# Substitutions in a minibinder against a fungal RlpA-like domain

The target is an RlpA-like double-psi beta-barrel domain-containing protein from Agaricomycetes: MRFSVLSTTLTLALTQMAAFAAPSGGNNAPTLAPEDSNTNGTTHTLERRFDNARMTWFNPGLGACGAFNSGADSIVALNGAQWDAGTHCFQTVTLSVNGIPATAVITDLCPSCPFGGLDLSPGLFSRFASLDVGVLAGSWNFA

The starting design is a helical minibinder of 72 residues: MSRKEEIEEIKKRAKENKDFFLYKMALFMLSDRAESEENLRRARELLKDEMEKEGLKDNEDYKIILELLESQ

Predicted structure:
């Protein structure tokens, strides 16, 4: 019985003013910004890989993309900051954990996952470690 | 109030209340995947199971969603 009754965790939606603006104005020198893109009329075409990402697991069912999945499917739930109104639904991601590569499809939303975080099906998670480990760190990118 | 509007309001309350099961159910019902009878059958089973497991049979939003799923 690993289920708790779900709807009680109070999650503080702390918007960090992060980071993508290092304290606004405090950053006068250009910084390599891995994920955005930007500056001054130039496109940022750097490939985005999310390193040291928190990876947990969950029991799939009906996902936020509208599909039904089982725990054996190779799927992930995407963190809320990257959800982008579901535009990544059914997109493939590539993951690497402990040097072990895998691919998965985004089928769900993980509202409690931090930026860069993924919640993995048990079938996917168990390719990297026992489910009892609970949390892994790995890297991934949109394919 | 139309069927779609009612589902949208339930979706909003579910998100505010951090009821992510109900939130996902509402998203499903608003999607093209809810046109499939197989998907509707599976959704009804999941909803009933959740309502029993969590003691939600008297929750108004859950009852409305169940009724809407059963009528389509």
């Amino acid at each position: 019985m690993r289920f708790s009754v779900l709807s009680t965790t109070l999650t503080l939606a702390l918007t960090q003013m992060a980071a993508f603006a290092a304290p606004s104005g405090g950053n006068n020198a250009p910084t390599l910004a891995p994920e955005d893109s930007n500056t001054n009329g130039t496109t940022h075409t750097l490939e985005r890989r999310f390193d040291n990402a928190r990876m947990t697991w969950f029991n799939p069912g009906l996902g936020a993309c509208g599909a039904f999945n089982s725990g054996a499917d190779s799927i992930v739930a995407l963190n809320g900051a990257q959800w982008d109104a579901g535009t990544h639904c059914f997109q493939t991601v590539t993951l690497s954990v402990n040097g072990i590569p895998a691919t998965a499809v985004i089928t769900d939303l993980c509202p409690s996952c931090p930026f860069g975080g993924l919640d993995l099906s048990p079938g996917l998670f168990s390719r990297f470690a026992s489910l009892d480990v609970g949390v892994l760190a790995g890297s991934w990118n949109f394919a | 109030m139309s069927r779609k509007e009612e589902i949208e309001e339930i979706k909003k309350r579910a998100k505010e209340n951090k009821d992510f099961f109900l939130y996902k159910m509402a998203l499903f019902m608003l999607s093209d995947r809810a046109e499939s009878e197989e998907n509707l059958r599976r959704a009804r089973e999941l909803l009933k199971d959740e309502m029993e497991k969590e003691g939600l049979k008297d929750n108004e939003d859950y009852k409305i969603i169940l009724e809407l799923l059963e009528s389509q």

The site consists mostly of loops. On the target, hydrophobic L62 and F68 flank a run of small residues, G63 to A67, with D108 and P111 nearby. From binder helix 2, F20 rests on target P111, M25 on L62, and F28 on L62 and F68. Binder K24 and L27 meet target A64, and K24 forms a salt bridge with D108. From helix 3, N39, R42 and L46 gather around target F68, while R33, in the connecting loop, reaches target G66, A67 and F90.

All structures and binding effects described here are computed predictions, not measurements. Each design is compared with its parent, the best design up to that point.

## F28L/L46K

F28L/L46K produces much weaker predicted binding, and the parent is kept. In the parent, binder F28 and L46 both cover target L62 and F68, whereas the variant cannot be placed reliably. Shrinking the ring and bringing a charge to this hydrophobic patch could each be responsible.

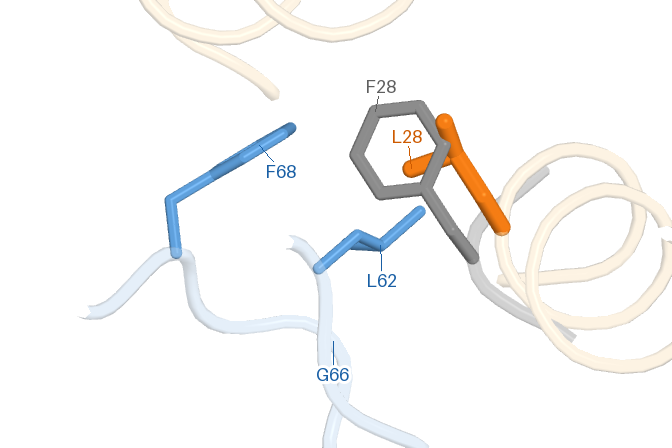
F28L is overlaid on the parent's pose near target L62, G66 and F68, with the old side chain gray, the new one orange and target residues blue. Each close-up shows one of several predicted models, with close polar atoms joined by dashes; some don't hold up in repeat predictions, and the text doesn't count them.

## L27A/R42K

The bottom line on L27A/R42K is greatly improved predicted binding, and it becomes the parent. Binder L27 lay against target A64, while alanine only skims A64, C65 and G66. K42 keeps the arginine's contact with target F68. The binder shifts, so that F20 gains target L109 and Y23 meets A64 and hydrogen-bonds to W83, although R33 leaves G66. A smaller residue at 27 may let helix 2 settle against the target loop, but neither substitution is tested alone.

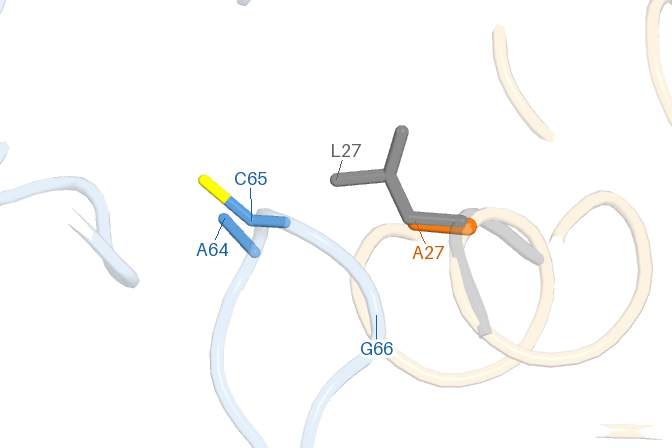
L27A is shown beside target A64, C65 and G66, with the old binder laid onto the new pose.

## K24E/K63N

K24E/K63N is a probable severe impairment in the modelled complex and is dropped. Binder K24 runs along target L62, G63 and A64 and pairs with D108, while binder K63, in helix 4, has no lasting contact. No dependable pose emerges for the variant. Repulsion between the new glutamate and target D108 is the likeliest explanation.

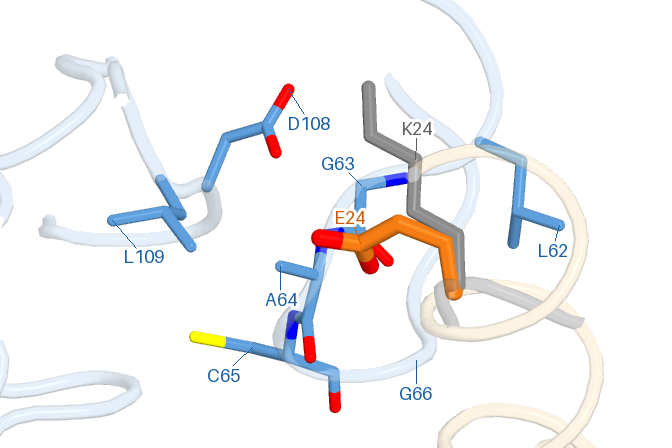
K24E is overlaid on the parent's pose among target L62 to G66, D108 and L109.

## F20Y/N39D

As a variant of the parent, F20Y/N39D is predicted to be a stronger binder, and both substitutions carry forward. Binder Y20 keeps an aromatic ring against target L109 and P111, and D39 stays on F68. The pose shifts: binder S31 gains a hydrogen bond to the backbone of target G66, while F28 loses G66 and R33 loses F90. The new bond may contribute to the gain.

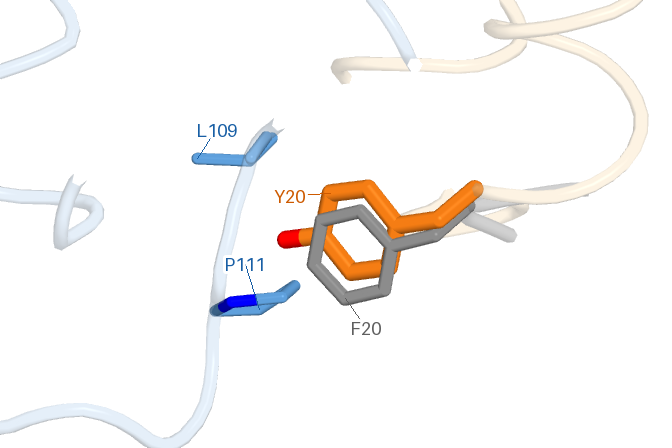
F20Y is shown with target L109 and P111.

## R3K/K15M

In the R3K/K15M variant, the computed interaction is strengthened, making this the new parent. Both positions lie in binder helix 1, and residue 3 has no persistent contact in either form. K15 grazed target W83, and M15 grazes both W83 and L109. Methionine may suit these nonpolar neighbours better, though such light contacts explain little.

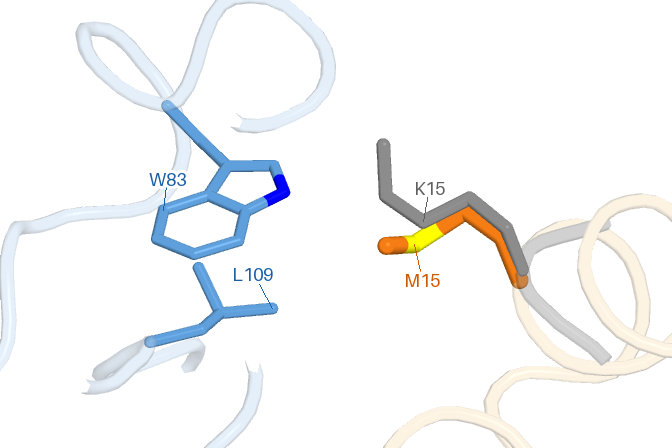
K15M is shown with target W83 and L109.

## Y23R/L46M

Y23R/L46M produces far weaker predicted binding and is set aside. Binder Y23 lay against target A64 and W83 and hydrogen-bonded to W83, whereas arginine only brushes W83 and L109. M46 retains the leucine's contact with target L62 and adds F68. The loss of the tyrosine therefore seems the more likely cause.

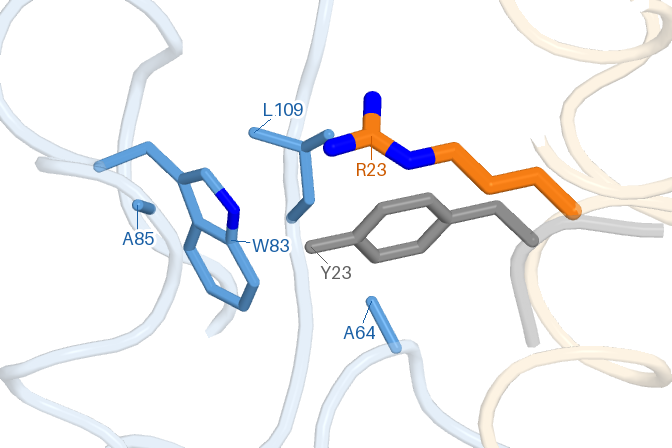
Y23R is shown with target A64, W83, A85 and L109.

## Y23L/R33D

For Y23L/R33D, the predicted result is much poorer binding, so the parent stands. Binder L23 gives up target A64 and W83 for a faint touch on L109, and D33 loses the arginine's contact with A67. The binder adopts a different pose. Leucine offers neither a ring nor a hydroxyl, which plausibly matters beside W83, although the charge reversal at 33 may add to the loss.

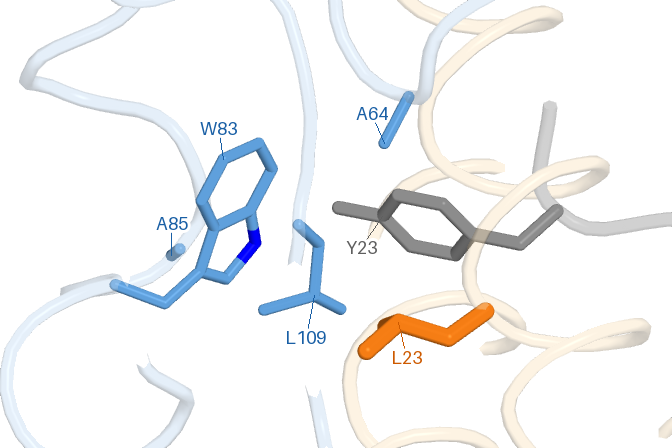
Y23L is shown with target A64, W83, A85 and L109.

## L66Y/L68Y

L66Y/L68Y is a probable wash for predicted binding and is not adopted. These binder positions, in helix 4, make no sustained contact with the target as either leucine or tyrosine, which fits the lack of effect.

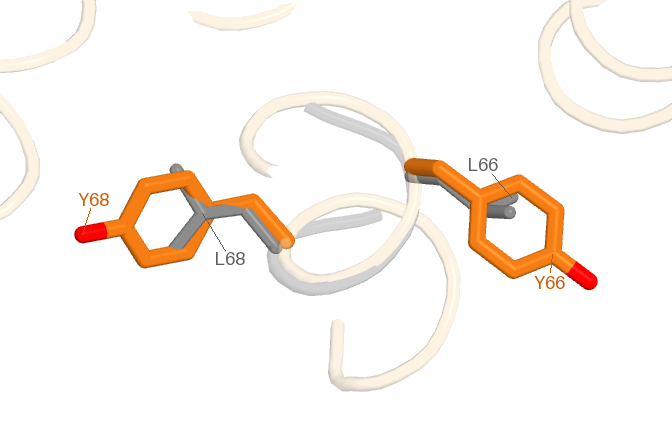
L66Y and L68Y are shown with no target residue close enough to draw.

## E35P/D39N

E35P/D39N is expected to bind about as well as the parent, which is retained. Binder loop position 35 stays off the interface, and N39 meets target F68 as aspartate did. Contacts from binder R33 to target A67 and from L46 to L62 lapse at no evident cost. This neutral return to asparagine hints that F20Y drove the earlier gain, though E35P clouds the comparison.

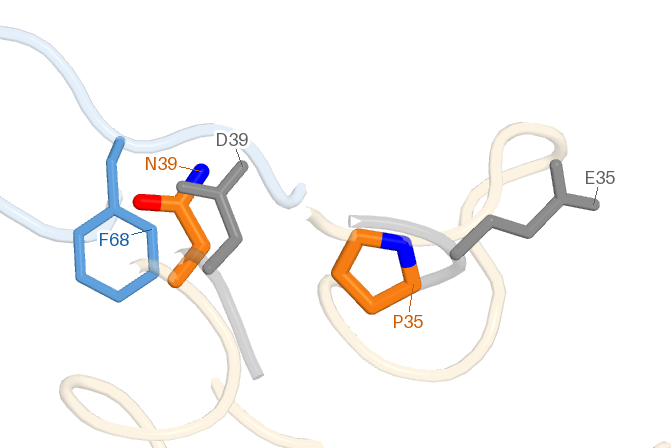
D39N and E35P are shown with target F68.

## Y20K/L46E

In the Y20K/L46E variant, the modelled interaction is greatly weakened, and the design is discarded. Binder K20 still lies on target L109 and P111, adding a hydrogen bond to the L109 backbone and a salt bridge with D108. However, binder K24 loses its own bridge to D108 and its contacts with G63 and A64. E46 only skims target L62 and F68, where leucine sat against L62. The new lysine may displace K24, and a carboxylate probably suits the hydrophobic patch poorly.

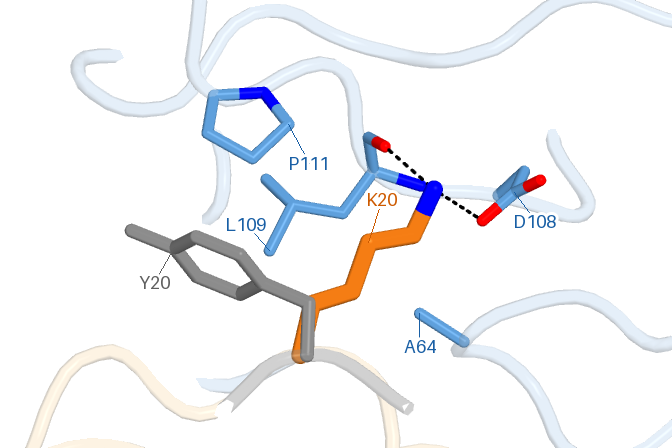
Y20K is shown with target A64, D108, L109 and P111.

## M25W/F28W

M25W/F28W yields much weaker computed binding and is not kept. Both tryptophans preserve the earlier contacts, W28 adds target G66, and binder R33 gains a hydrogen bond to the G66 backbone. Meanwhile, binder D39 and K42 lose target F68, and L46 loses L62. The larger rings appear to hold helix 3 away from the target.

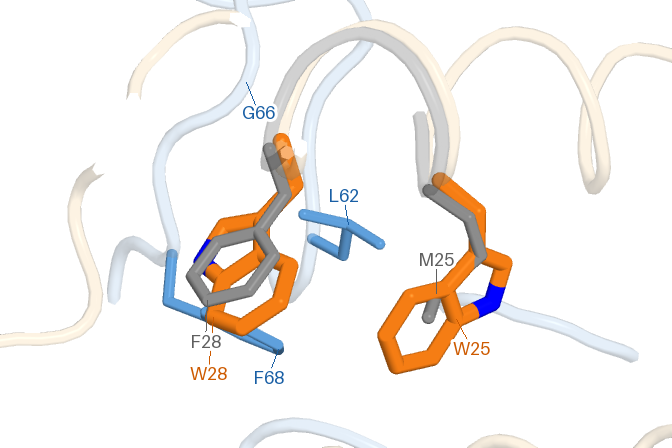
F28W and M25W are shown near target L62, G66 and F68, with the old binder laid onto the new pose.

## R33V/D39Y

The net prediction for R33V/D39Y is essentially unaffected binding, and the parent remains. Binder V33 takes over the contact with target A67, and Y39 that with F68. Neither contact seems to need a charge, and the added ring brings no evident benefit in this pairing.

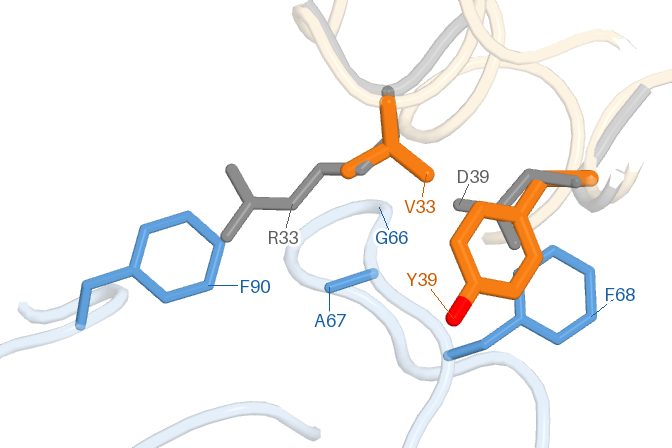
R33V and D39Y are shown with target G66, A67, F68 and F90.

## F28W/K42L

F28W/K42L is a probable impairment of predicted binding and is dropped. Binder W28 again adds target G66 to L62 and F68, and L42 stays on F68 as lysine did, but L46 loses L62. Crowding by tryptophan would fit both designs that contain it. However, K42L may share the blame, and the same L46 contact lapses harmlessly in E35P/D39N.

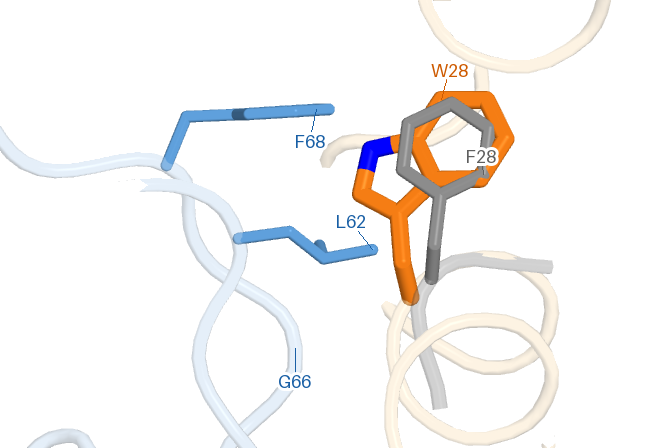
F28W is shown near target L62, G66 and F68, with the old binder laid onto the new pose.

## R33L/A43L

R33L/A43L is modelled as a weaker binder than the parent, which is kept. Binder L33 maintains the contact with target A67. In helix 3, A43 lightly touched target F68, and L43 brushes L62 as well. The pose shifts and binder L46 leaves L62. Since valine is tolerated at 33, extra bulk at 43 is the more plausible cause.

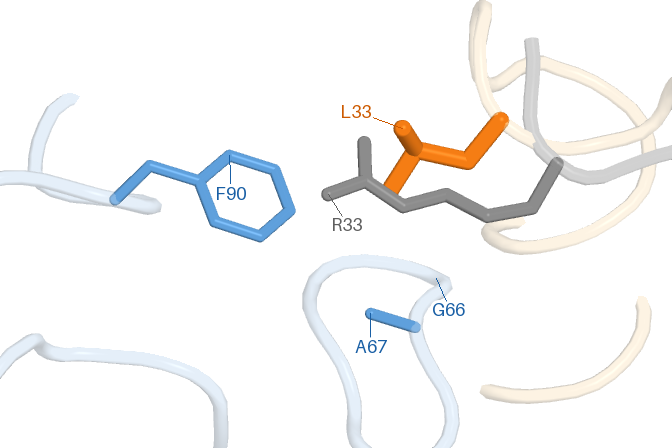
R33L is shown with target G66, A67 and F90.

## K24Y/S31Q

In the K24Y/S31Q variant, the predicted interaction is sharply weakened, and neither substitution is retained. Binder Y24 keeps target A64 but loses L62, G63 and the salt bridge with D108. Q31 lacks the serine's slight contact with target G66, and binder R33 leaves A67 as the pose shifts. As with K24E, removing the partner for D108 probably accounts for much of the damage.

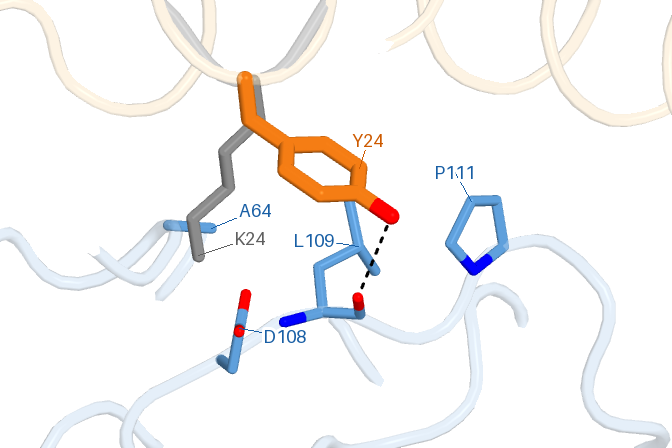
K24Y is shown near target A64, D108, L109 and P111, with the old binder laid onto the new pose.

## Y20L/D39F

Y20L/D39F gives far weaker predicted binding and is rejected. In the parent, binder Y20 covers target L109 and P111 and D39 meets F68, but the variant's placement is too uncertain to assign contacts. Because position 39 accepts tyrosine, suspicion falls mainly on the loss of the ring at 20. Aromatic faces commonly stack well against proline.

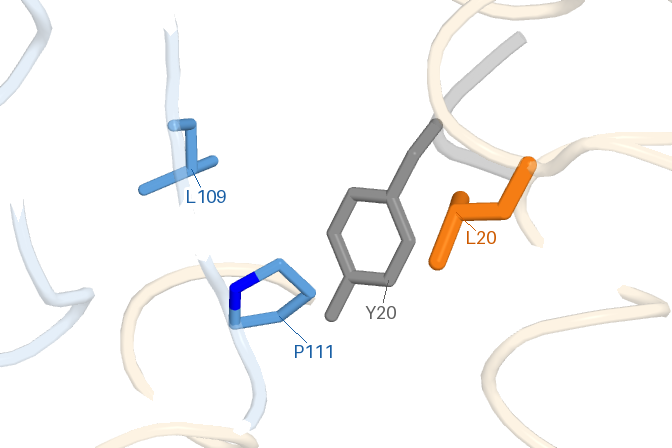
Y20L is shown with target L109 and P111.

## M15E/Y23F

The bottom line on M15E/Y23F is poorer predicted binding, leaving the parent in place. Binder F23 holds target A64 but loses both the contact and the hydrogen bond with W83. E15 gives up the methionine's light touch on W83 and L109. The result suggests a role for the tyrosine hydroxyl, although both substitutions withdraw from W83 together.

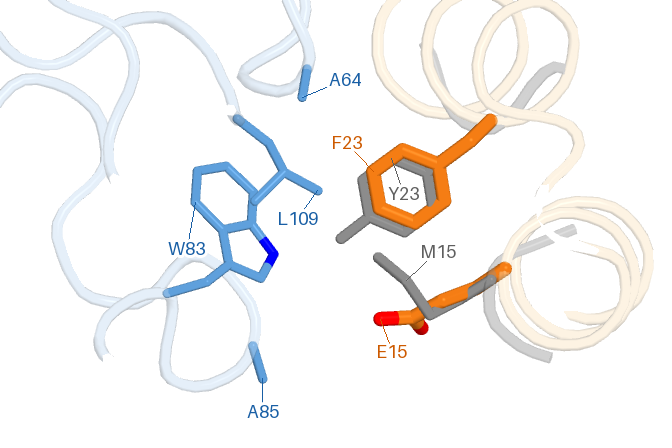
Y23F and M15E are shown with target A64, W83, A85 and L109.

## The best design and what the target favors

The best design carries R3K/K15M/F20Y/L27A/N39D/R42K. It is predicted to bind far better than the start, and its interface is modelled with confidence.

Its sequence is: MSKKEEIEEIKKRAMENKDYFLYKMAAFMLSDRAESEEDLRKARELLKDEMEKEGLKDNEDYKIILELLESQ

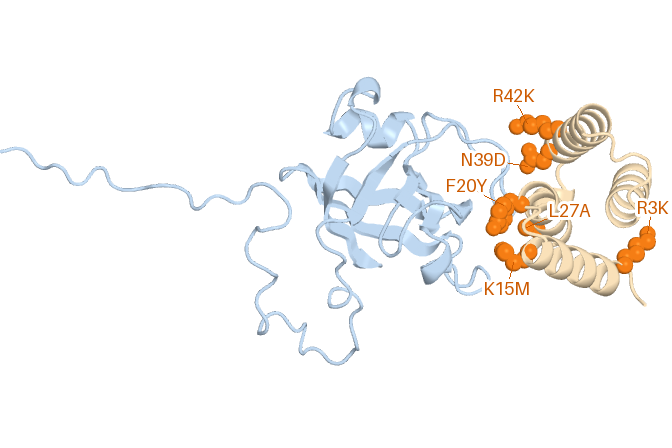
The final complex is shown with the target pale blue, the binder pale orange and side chains that differ from the start as orange spheres.

The predictions favor an interface carried by binder helix 2, though paired substitutions make each preference an inference. Position 20 does best with an aromatic ring against target L109 and P111, position 23 with a tyrosine that hydrogen-bonds to W83, and position 24 with a lysine that reaches D108. A small residue at 27 appears to leave room for the target loop, while binder M25, F28 and L46 supply hydrophobic cover for the patch formed by target L62 and F68.

At the edge, the favored binder has methionine at 15, near target W83, and lysine at 42, on F68. Binder positions 33 and 39 tolerate some variety. The predictions argue against replacing Y23 or K24, removing the ring at 20, or placing a charge at 46. They also disfavor leucine or tryptophan at 28 and extra bulk at 25 or 43, and several designs that gain contacts while giving up established ones are predicted to bind less well.